# Designing an antibody against Pseudoalteromonas single-stranded DNA-binding protein

The target, single-stranded DNA-binding protein from Pseudoalteromonas: MQQLIIEIVKGHENPMPRTVNKGKENERVVYDQKAYAHFGGAFPQEFRLSHDDHNNAYPVGKYTLALESFGIGRWGDLEINGRQMKLVPASQELLKAV

The starting antibody Fv, numbered sequentially along each chain: VH: QVQLVQSGAEVKKPGSSVKVSCKASGYLLMFGTLHWVRQAPGQGLEWIGYIFSVLGIIEYNQKFKDKATITADESTNTAYMELSSLRSEDTAVYYCARSGPDDVYWGQGTLVTVSS VL: DIQMTQSPSTLSASVGDRVTITCSASSSVKYLHWYQQKPGKAPKLLIYTASNLYSGVPARFSGSGSGTEFTLTISSLQPDDFATYYCHQASIYTQTFGQGTKVEVK

Co-folded model of the target and the binder:
């Protein structure tokens, strides 16, 4: 069974600000961490993990998803909701079991 | 920006198979469901099924359970749908689609023509 | 499976007309969406969850209804609105589209 592992890599862990809704009433700044998704392929897939507060950035390490990371899309289907994604440290046993 | 880009049009003979691809960019396909929908010429939209590969979930409309096989390659961020035992009534534009909390994204469509 | 029936199947209208399209479900629907489709193009989301206008969609479009009966209304038809419209029932198990309503020039 393949496991989804999220990695924050040394040298890339610092969140970077991005302005959203620029010039609109709800303009605000979010803070993006570069993250890597490992799931059965030869290469991990890079994605952007966004935070409302730069102090919420995850330290370097490997993680799994907490259950509250899941949401419902417009079609009533499951999705991993990037706006509420929550990471928990992956155990050494979990990393070895796969 | 999220985009779904599909493979090009195909012309096939009855009894053969075809594999349509749907490559995502701006979003990881593994983080949600990817649906397939078809539209025969002059007809409405018909749902085929979906995949959510990280959870190991693949669901089919009963009509297409023996016709379509949906897979994904997470390393290339690409979903696939293979149609087997093609017949003339399988002639259609085939779309991939992704649902999110705020939006629905559609591929540009792939015309599959089945003719002698 | 839930069956979705749109009425009418075809509608002839002029610019400026008020256009009403209905969608009936065989059983109660939680997520009902409306799409516009033009020839050779993928569907475009207009209304989500019965009555919510999607971002960038003109205010002349509106949706209403709940349970098994839903309505899409175009308050004053514009030239860009000649297209085919679909209702869509969505759930975690199935996705069902109405057969479509073609809105064409009178």
């Amino acid at each position: 069974m393949q496991q989804l592992i999220i990695e924050i890599v040394k040298g890339h862990e610092n969140p970077m600000p991005r302005t959203v809704n620029k010039g609109k009433e709800n303009e605000r700044v979010v803070y993006d961490q570069k993250a890597y998704a490992h799931f059965g392929g030869a290469f991990p897939q890079e994605f952007r993990l966004s935070h409302d507060d730069h102090n919420n950035a995850y330290p370097v390490g490997k993680y799994t998803l907490a259950l509250e990371s899941f949401g419902i899309g417009r079609w009533g289907d499951l999705e991993i909701n990037g706006r509420q994604m929550k990471l928990v440290p992956a155990s050494q046993e979990l990393l070895k079991a796969v | 920006q999220v985009q779904l880009v599909q493979s090009g049009a195909e012309v096939k003979k009855p009894g053969s198979s075809v594999k349509v691809s749907c490559k995502a960019s701006g979003y990881l396909l593994m983080f949600g469901t990817l649906h397939w929908v078809r539209q025969a010429p002059g007809q409405g939209l018909e749902w085929i099924g979906y995949i959510f590969s990280v959870l190991g979930i693949i669901e089919y409309n009963q009509k297409f359970k023996d016709k379509a096989t949906i897979t994904a390659d997470e390393s290339t961020n690409t979903a696939y749908m293979e149609l087997s035992s093609l017949r003339s009534e399988d002639t259609a534009v085939y779309y991939c689609a992704r649902s999110g909390p705020d939006d629905v994204y559609w591929g540009q469509g792939t015309l599959v023509t089945v003719s002698s | 499976d839930i069956q979705m029936t749109q009425s009418p199947s075809t509608l002839s209208a002029s610019v400026g007309d008020r256009v009403t399209i209905t969608c009936s479900a065989s059983s109660s629907v939680k997520y009902l969406h409306w799409y516009q489709q033009k020839p050779g193009k993928a569907p475009k989301l207009l209304i989500y969850t019965a009555s919510n206008l999607y971002s960038g969609v003109p205010a002349r479009f509106s949706g209403s209804g709940s349970g098994t009966e839903f309505t899409l209304t175009i308050s004053s038809l514009q030239p860009d609105d000649f297209a085919t419209y679909y209702c869509h029932q969505a759930s975690i198990y199935t996705q069902t589209f109405g057969q479509g309503t073609k809105v064409e020039v009178k």

Every structure and binding effect here is a computed prediction, and none is a laboratory measurement.

## The heavy-chain loops and their neighbours

We begin with heavy-chain Y27H, V54R and P101F plus light-chain Y48F, and the design ranks far lower than the start. No reliable bound structure emerges. In the parent, heavy-chain Val54 rests against target Leu4 and Phe39, while heavy-chain Pro101 and light-chain Tyr48 meet target Arg74. We cannot single out a culprit.

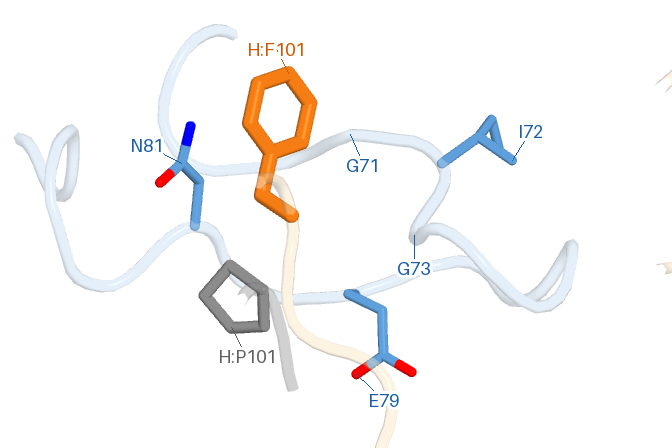
Heavy-chain P101F near target Gly73, Glu79 and Asn81, with the old side chain gray, the new one orange and target residues blue. Dashes in these pictures mark polar contacts in a single prediction; the discussion ignores those that don't recur across predictions.

Next come heavy-chain G32A, F52V, S53G and G100F. Predicted binding is much weaker, again with no trustworthy pose. The parent's Phe52 lies against target Phe70, Leu78, Glu79 and Ile80, and its Gly100 makes a backbone hydrogen bond with target Arg74. Shrinking one or enlarging the other could spoil the fit.

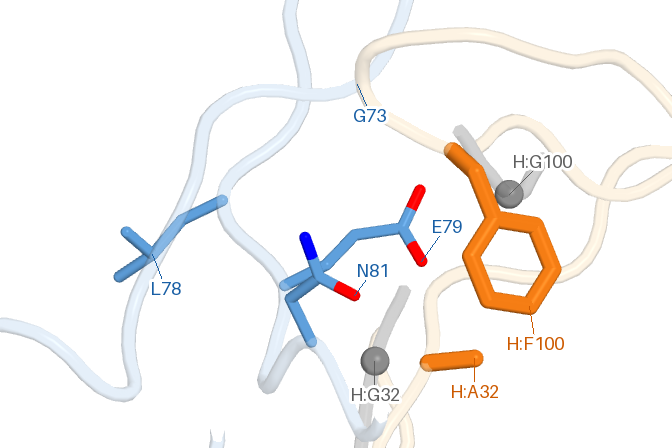
Heavy-chain G100F and G32A with target Gly73, Leu78, Glu79 and Asn81.

Heavy-chain F52L, on its own, ranks far lower. The model cannot place this antibody with confidence. Leucine is still hydrophobic, so the target's patch around Phe70 probably needs the broad ring itself.

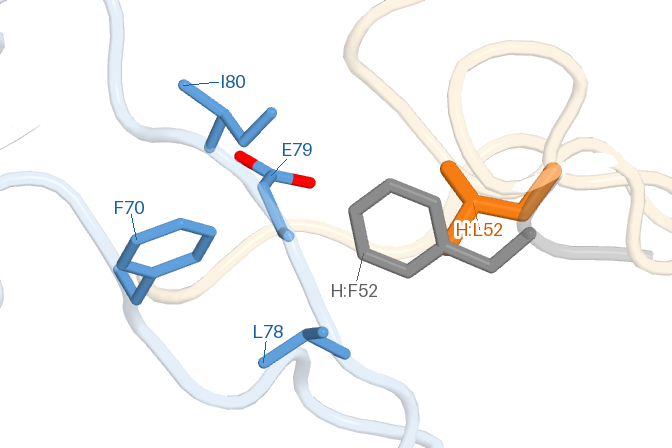
Heavy-chain F52L with target Phe70, Leu78, Glu79 and Ile80.

With heavy-chain L28P and G100N, predicted binding is also far weaker, and the pose is uncertain. The parent's Leu28 touches target Gln45 and Phe47. Proline shortens that reach and constrains the loop, while asparagine adds bulk where Gly100 approaches the target's backbone. Either may matter.

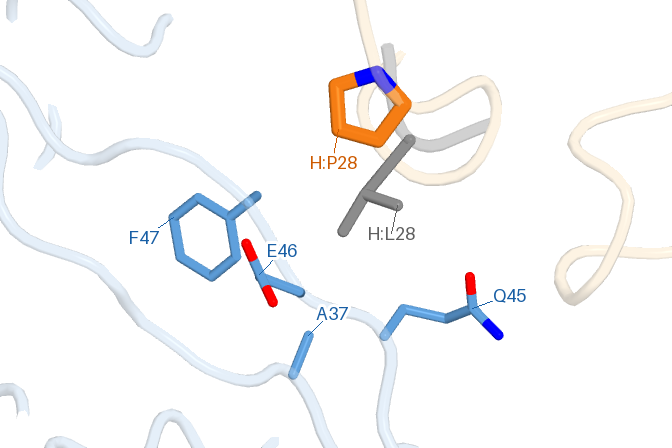
Heavy-chain L28P with target Ala37, Gln45, Glu46 and Phe47.

Pairing heavy-chain T33H with light-chain Y31N ranks far lower. The original threonine sits against target Asp77 and the tyrosine against target Gly76, but no dependable complex shows what their replacements do.

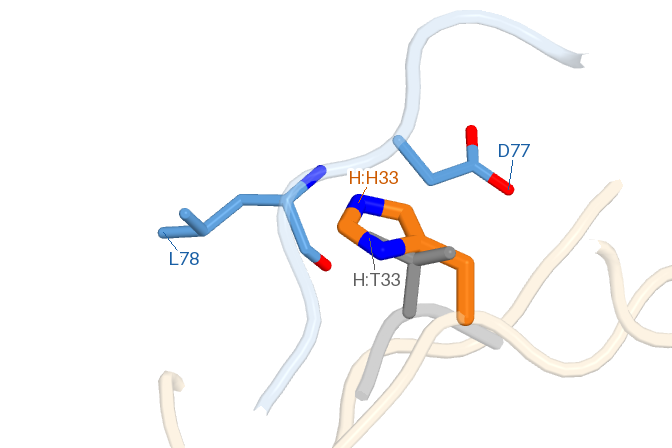
Heavy-chain T33H with target Asp77 and Leu78.

## Around the target's Arg74 to Asp77

Now take heavy-chain S99N, which ranks higher and becomes the parent. Serine hydrogen-bonds to target Asp77 and to the backbone of target Arg74 and Trp75. Asparagine gives up those backbone bonds, keeps the Asp77 bond, and lies against both Trp75 and Asp77. Next door, heavy-chain Gly100 gains a backbone hydrogen bond to Trp75, although heavy-chain Phe31 loses its bond to target Ile80. The longer amide may fill this polar spot better.

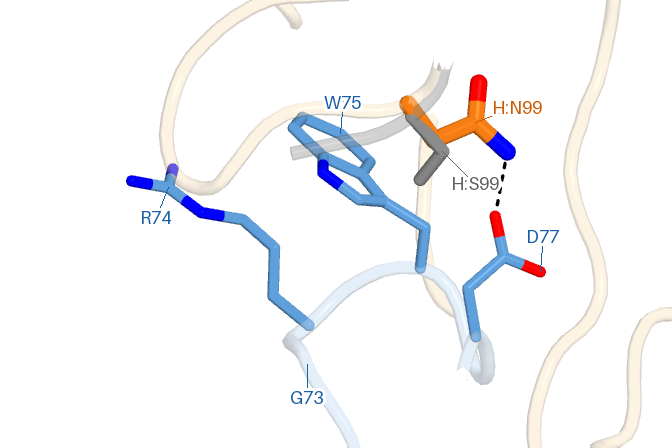
Heavy-chain S99N with target Gly73, Arg74, Trp75 and Asp77.

We add heavy-chain L55P and P101T with light-chain I92V and Q95R. Predicted binding is stronger, so all four carry forward. Light-chain Gln95 offers target Asp77 a hydrogen bond, whereas arginine makes a salt bridge and also bonds to the backbone of target Gly76. Heavy-chain Pro55 keeps the contact with target Phe70. Heavy-chain Thr101 only grazes the target, losing a backbone bond to Arg74, and light-chain Val92 lets go of target Ile72 and Leu78. The charge pair is a plausible explanation, but it is not tested alone.

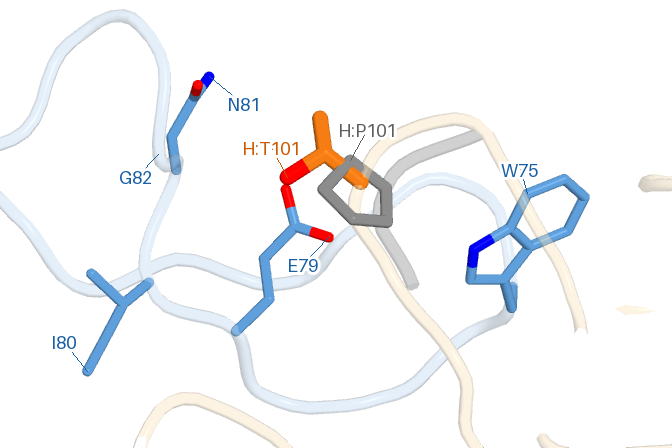
Heavy-chain P101T with target Trp75, Glu79, Ile80, Asn81 and Gly82.

Heavy-chain F31M and V54F, together with light-chain Y31F and R95N, rank far lower. No convincing pose remains. Asparagine cannot keep the salt bridge to target Asp77, and methionine replaces a ring that touches target Leu4, Phe47 and Met85. Light-chain Tyr31, which lies along target Ile72 and Arg74 to Gly76, also loses its hydroxyl. The blame could be shared.

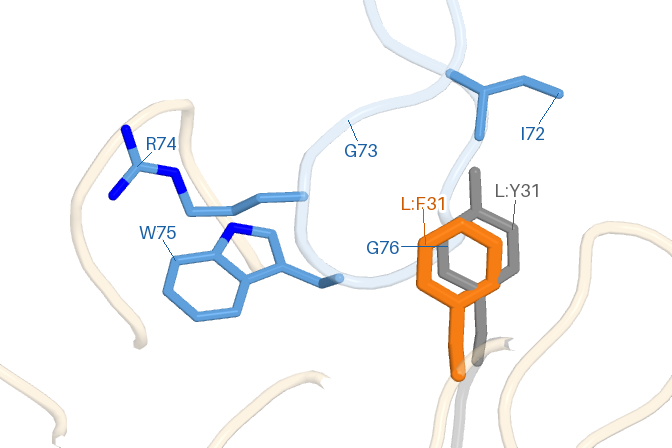
Light-chain Y31F with target Ile72, Gly73, Arg74, Trp75 and Gly76.

Light-chain Y48D leaves predicted binding about the same, and the parent stays. Tyrosine's hydrogen bond to target Arg74 becomes a salt bridge, and contact with target Trp75 persists. But heavy-chain Asp102 loses its own salt bridge to Arg74, and light-chain Arg95 its bond to target Gly76. The arginine seems simply to trade partners.

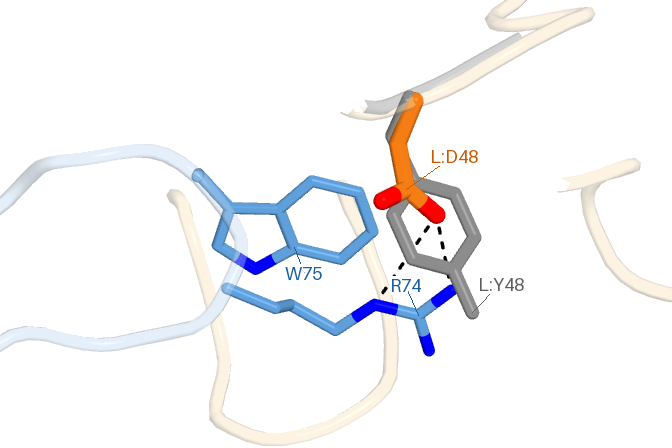
Light-chain Y48D with target Arg74 and Trp75.

## The heavy-chain face

For heavy-chain L28F, predicted binding is much weaker. Leucine touches both target Gln45 and Phe47, while phenylalanine keeps only Phe47. This site apparently cares about shape as well as hydrophobicity.

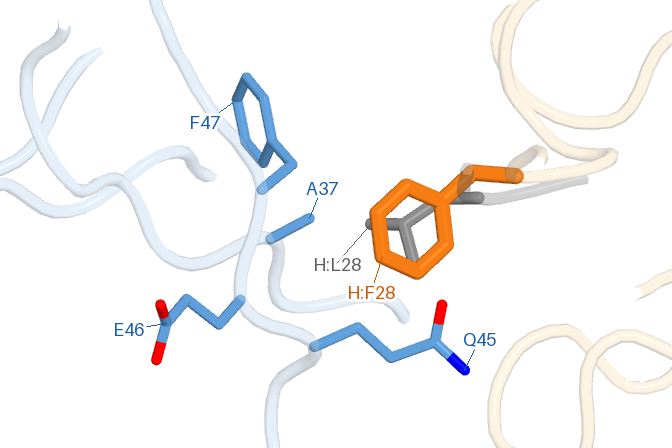
Heavy-chain L28F with target Ala37, Gln45, Glu46 and Phe47.

The heavy-chain pair F52M and V54I ranks far lower. Isoleucine adds target Phe39 and Phe70 to valine's contacts, but methionine misses target Ile80, and heavy-chain Thr33 shifts its hydrogen bond from target Asp77 to the backbone of target Leu78. Given F52L, the missing ring is the likelier cause.

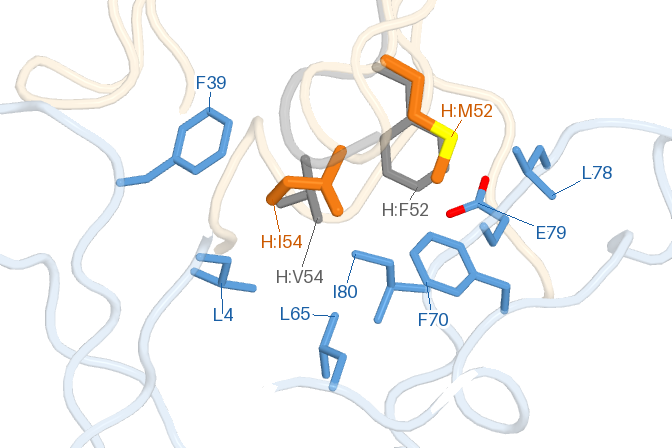
Heavy-chain V54I and F52M with target Leu4, Phe39, Leu65, Phe70, Leu78, Glu79 and Ile80.

Combining heavy-chain H35F and G100I makes predicted binding far weaker. Phenylalanine cannot supply histidine's hydrogen bond to target Asp77, and Ile100 merely brushes the target, without glycine's backbone bond to Trp75. Heavy-chain Thr33 leaves Asp77 too. That carboxylate is probably left short of partners, though the mutations are not separated.

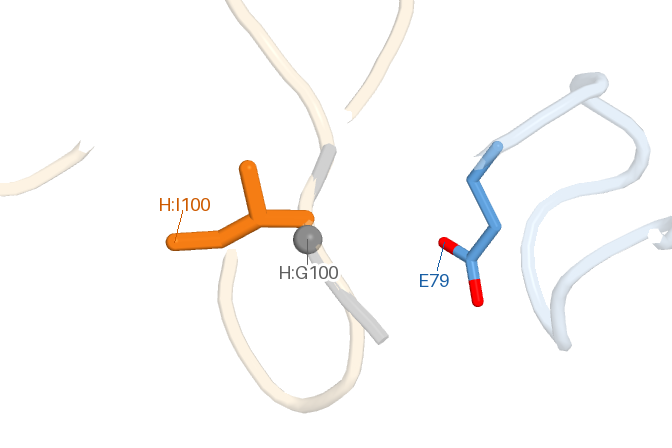
Heavy-chain G100I with target Glu79.

A design with heavy-chain F31L, N99M and D103H plus light-chain R95V ranks far lower. Its pose is unresolved. Methionine and valine replace polar partners of target Asp77 with nonpolar side chains, and leucine removes the ring beside target Phe47. Heavy-chain Asp103 has only a glancing contact to lose.

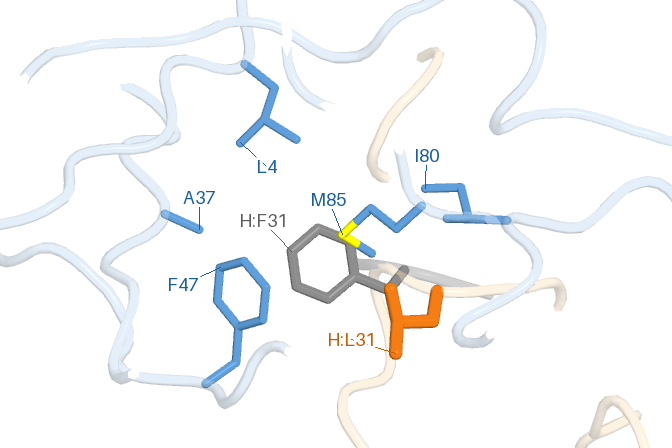
Heavy-chain F31L with target Leu4, Ala37, Phe47, Ile80 and Met85.

Heavy-chain F52V, now by itself, gives much weaker predicted binding. Where phenylalanine spans the target's hydrophobic patch, valine just skims Leu78. Heavy-chain Pro55 also loses target Phe70, and heavy-chain Thr33 its bond to target Asp77. The ring appears to hold its neighbours in position as well.

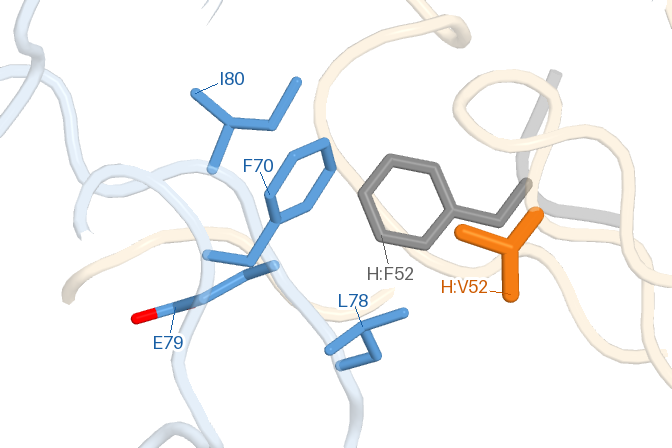
Heavy-chain F52V with target Phe70, Leu78, Glu79 and Ile80.

## The rim of the interface

With heavy-chain M30I and light-chain T94P, the design ranks higher, and it becomes the parent. Isoleucine keeps methionine's contact with target Phe39 but drops target Ala37. Light-chain position 94 has no lasting target contact before or after. The contacts do not explain this gain, though both new residues are less flexible and might steady their loops.

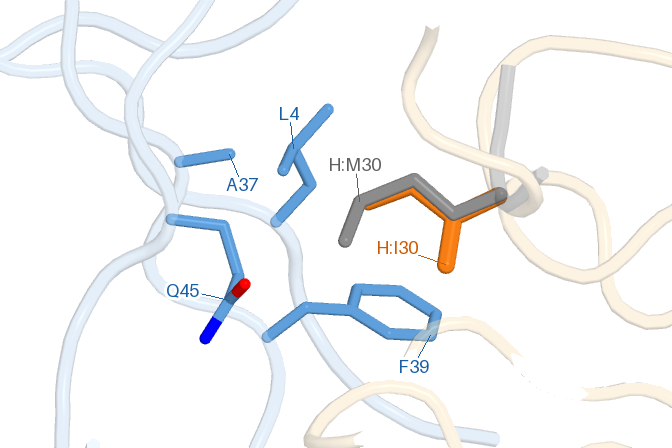
Heavy-chain M30I with target Leu4, Ala37, Phe39 and Gln45.

Light-chain T49Y ranks lower. Threonine hydrogen-bonds to the backbone of target Arg74, while tyrosine hardly meets that residue. Heavy-chain Thr33 also loses its bond to target Asp77. A short hydroxyl side chain seems better matched to this distance.

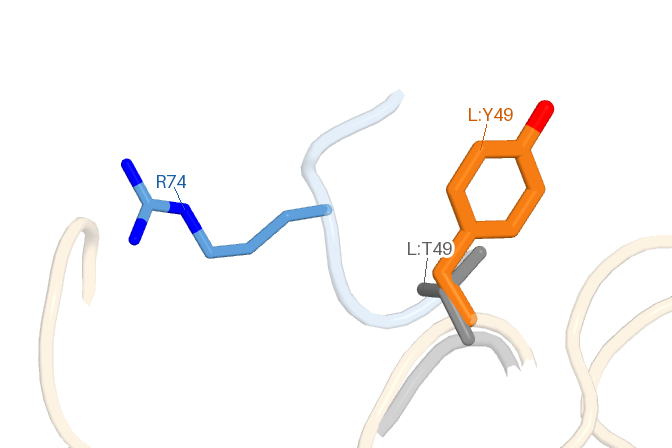
Light-chain T49Y with target Arg74.

Under heavy-chain L28Q, predicted binding is far weaker. Glutamine trades leucine's contacts with target Gln45 and Phe47 for a hydrogen bond to the backbone of target Glu46. Elsewhere, heavy-chain Phe31 leaves target Leu4, and heavy-chain Asp102 loses a salt bridge to target Arg83. The new bond apparently cannot replace a snug nonpolar fit.

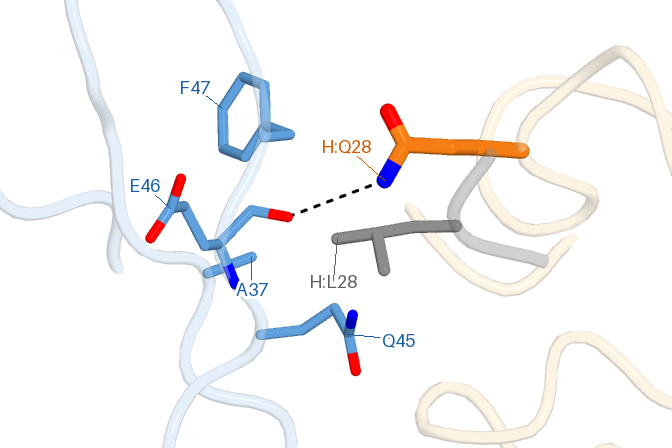
Heavy-chain L28Q with target Ala37, Gln45, Glu46 and Phe47.

## The whole interface

The best design carries heavy-chain M30I, L55P, S99N and P101T with light-chain I92V, T94P and Q95R. It ranks far higher than the start, and its interface is predicted with confidence.

Its sequence is: VH: QVQLVQSGAEVKKPGSSVKVSCKASGYLLIFGTLHWVRQAPGQGLEWIGYIFSVPGIIEYNQKFKDKATITADESTNTAYMELSSLRSEDTAVYYCARNGTDDVYWGQGTLVTVSS VL: DIQMTQSPSTLSASVGDRVTITCSASSSVKYLHWYQQKPGKAPKLLIYTASNLYSGVPARFSGSGSGTEFTLTISSLQPDDFATYYCHQASVYPRTFGQGTKVEVK

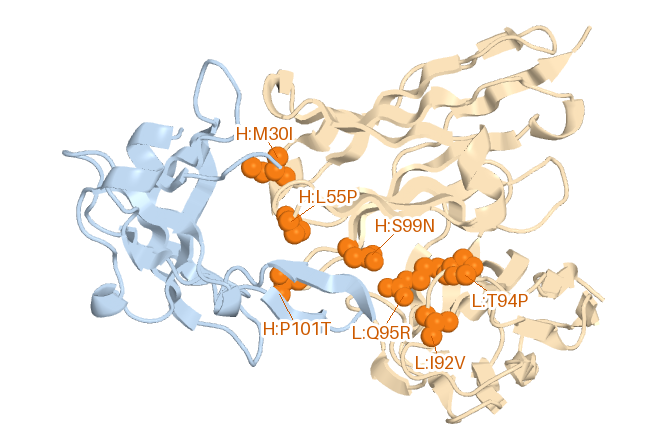
The whole final complex, with the target pale blue, the binder pale orange and side chains that differ from the start as orange spheres.

So what does this target want? On its hydrophobic surface, the predictions favor phenylalanine at heavy-chain 52, across target Phe70, Leu78 and Ile80, and leucine at heavy-chain 28, against target Gln45 and Phe47. Heavy-chain Phe31 also sits here, though it is only ever changed alongside other residues.

Around target Asp77, they favor hydrogen-bond donors and a positive charge: heavy-chain Thr33, His35 and Asn99, and light-chain Arg95. Beside it, target Arg74 and Trp75 meet light-chain Tyr31 and Tyr48, with backbone bonds involving light-chain Thr49 and heavy-chain Gly100.

The predictions argue against losing the ring at heavy-chain 52, making heavy-chain 28 aromatic or polar, or putting tyrosine at light-chain 49. On the weaker evidence of combined mutations, they also discourage enlarging heavy-chain Gly100 or replacing the partners of target Asp77 with nonpolar residues.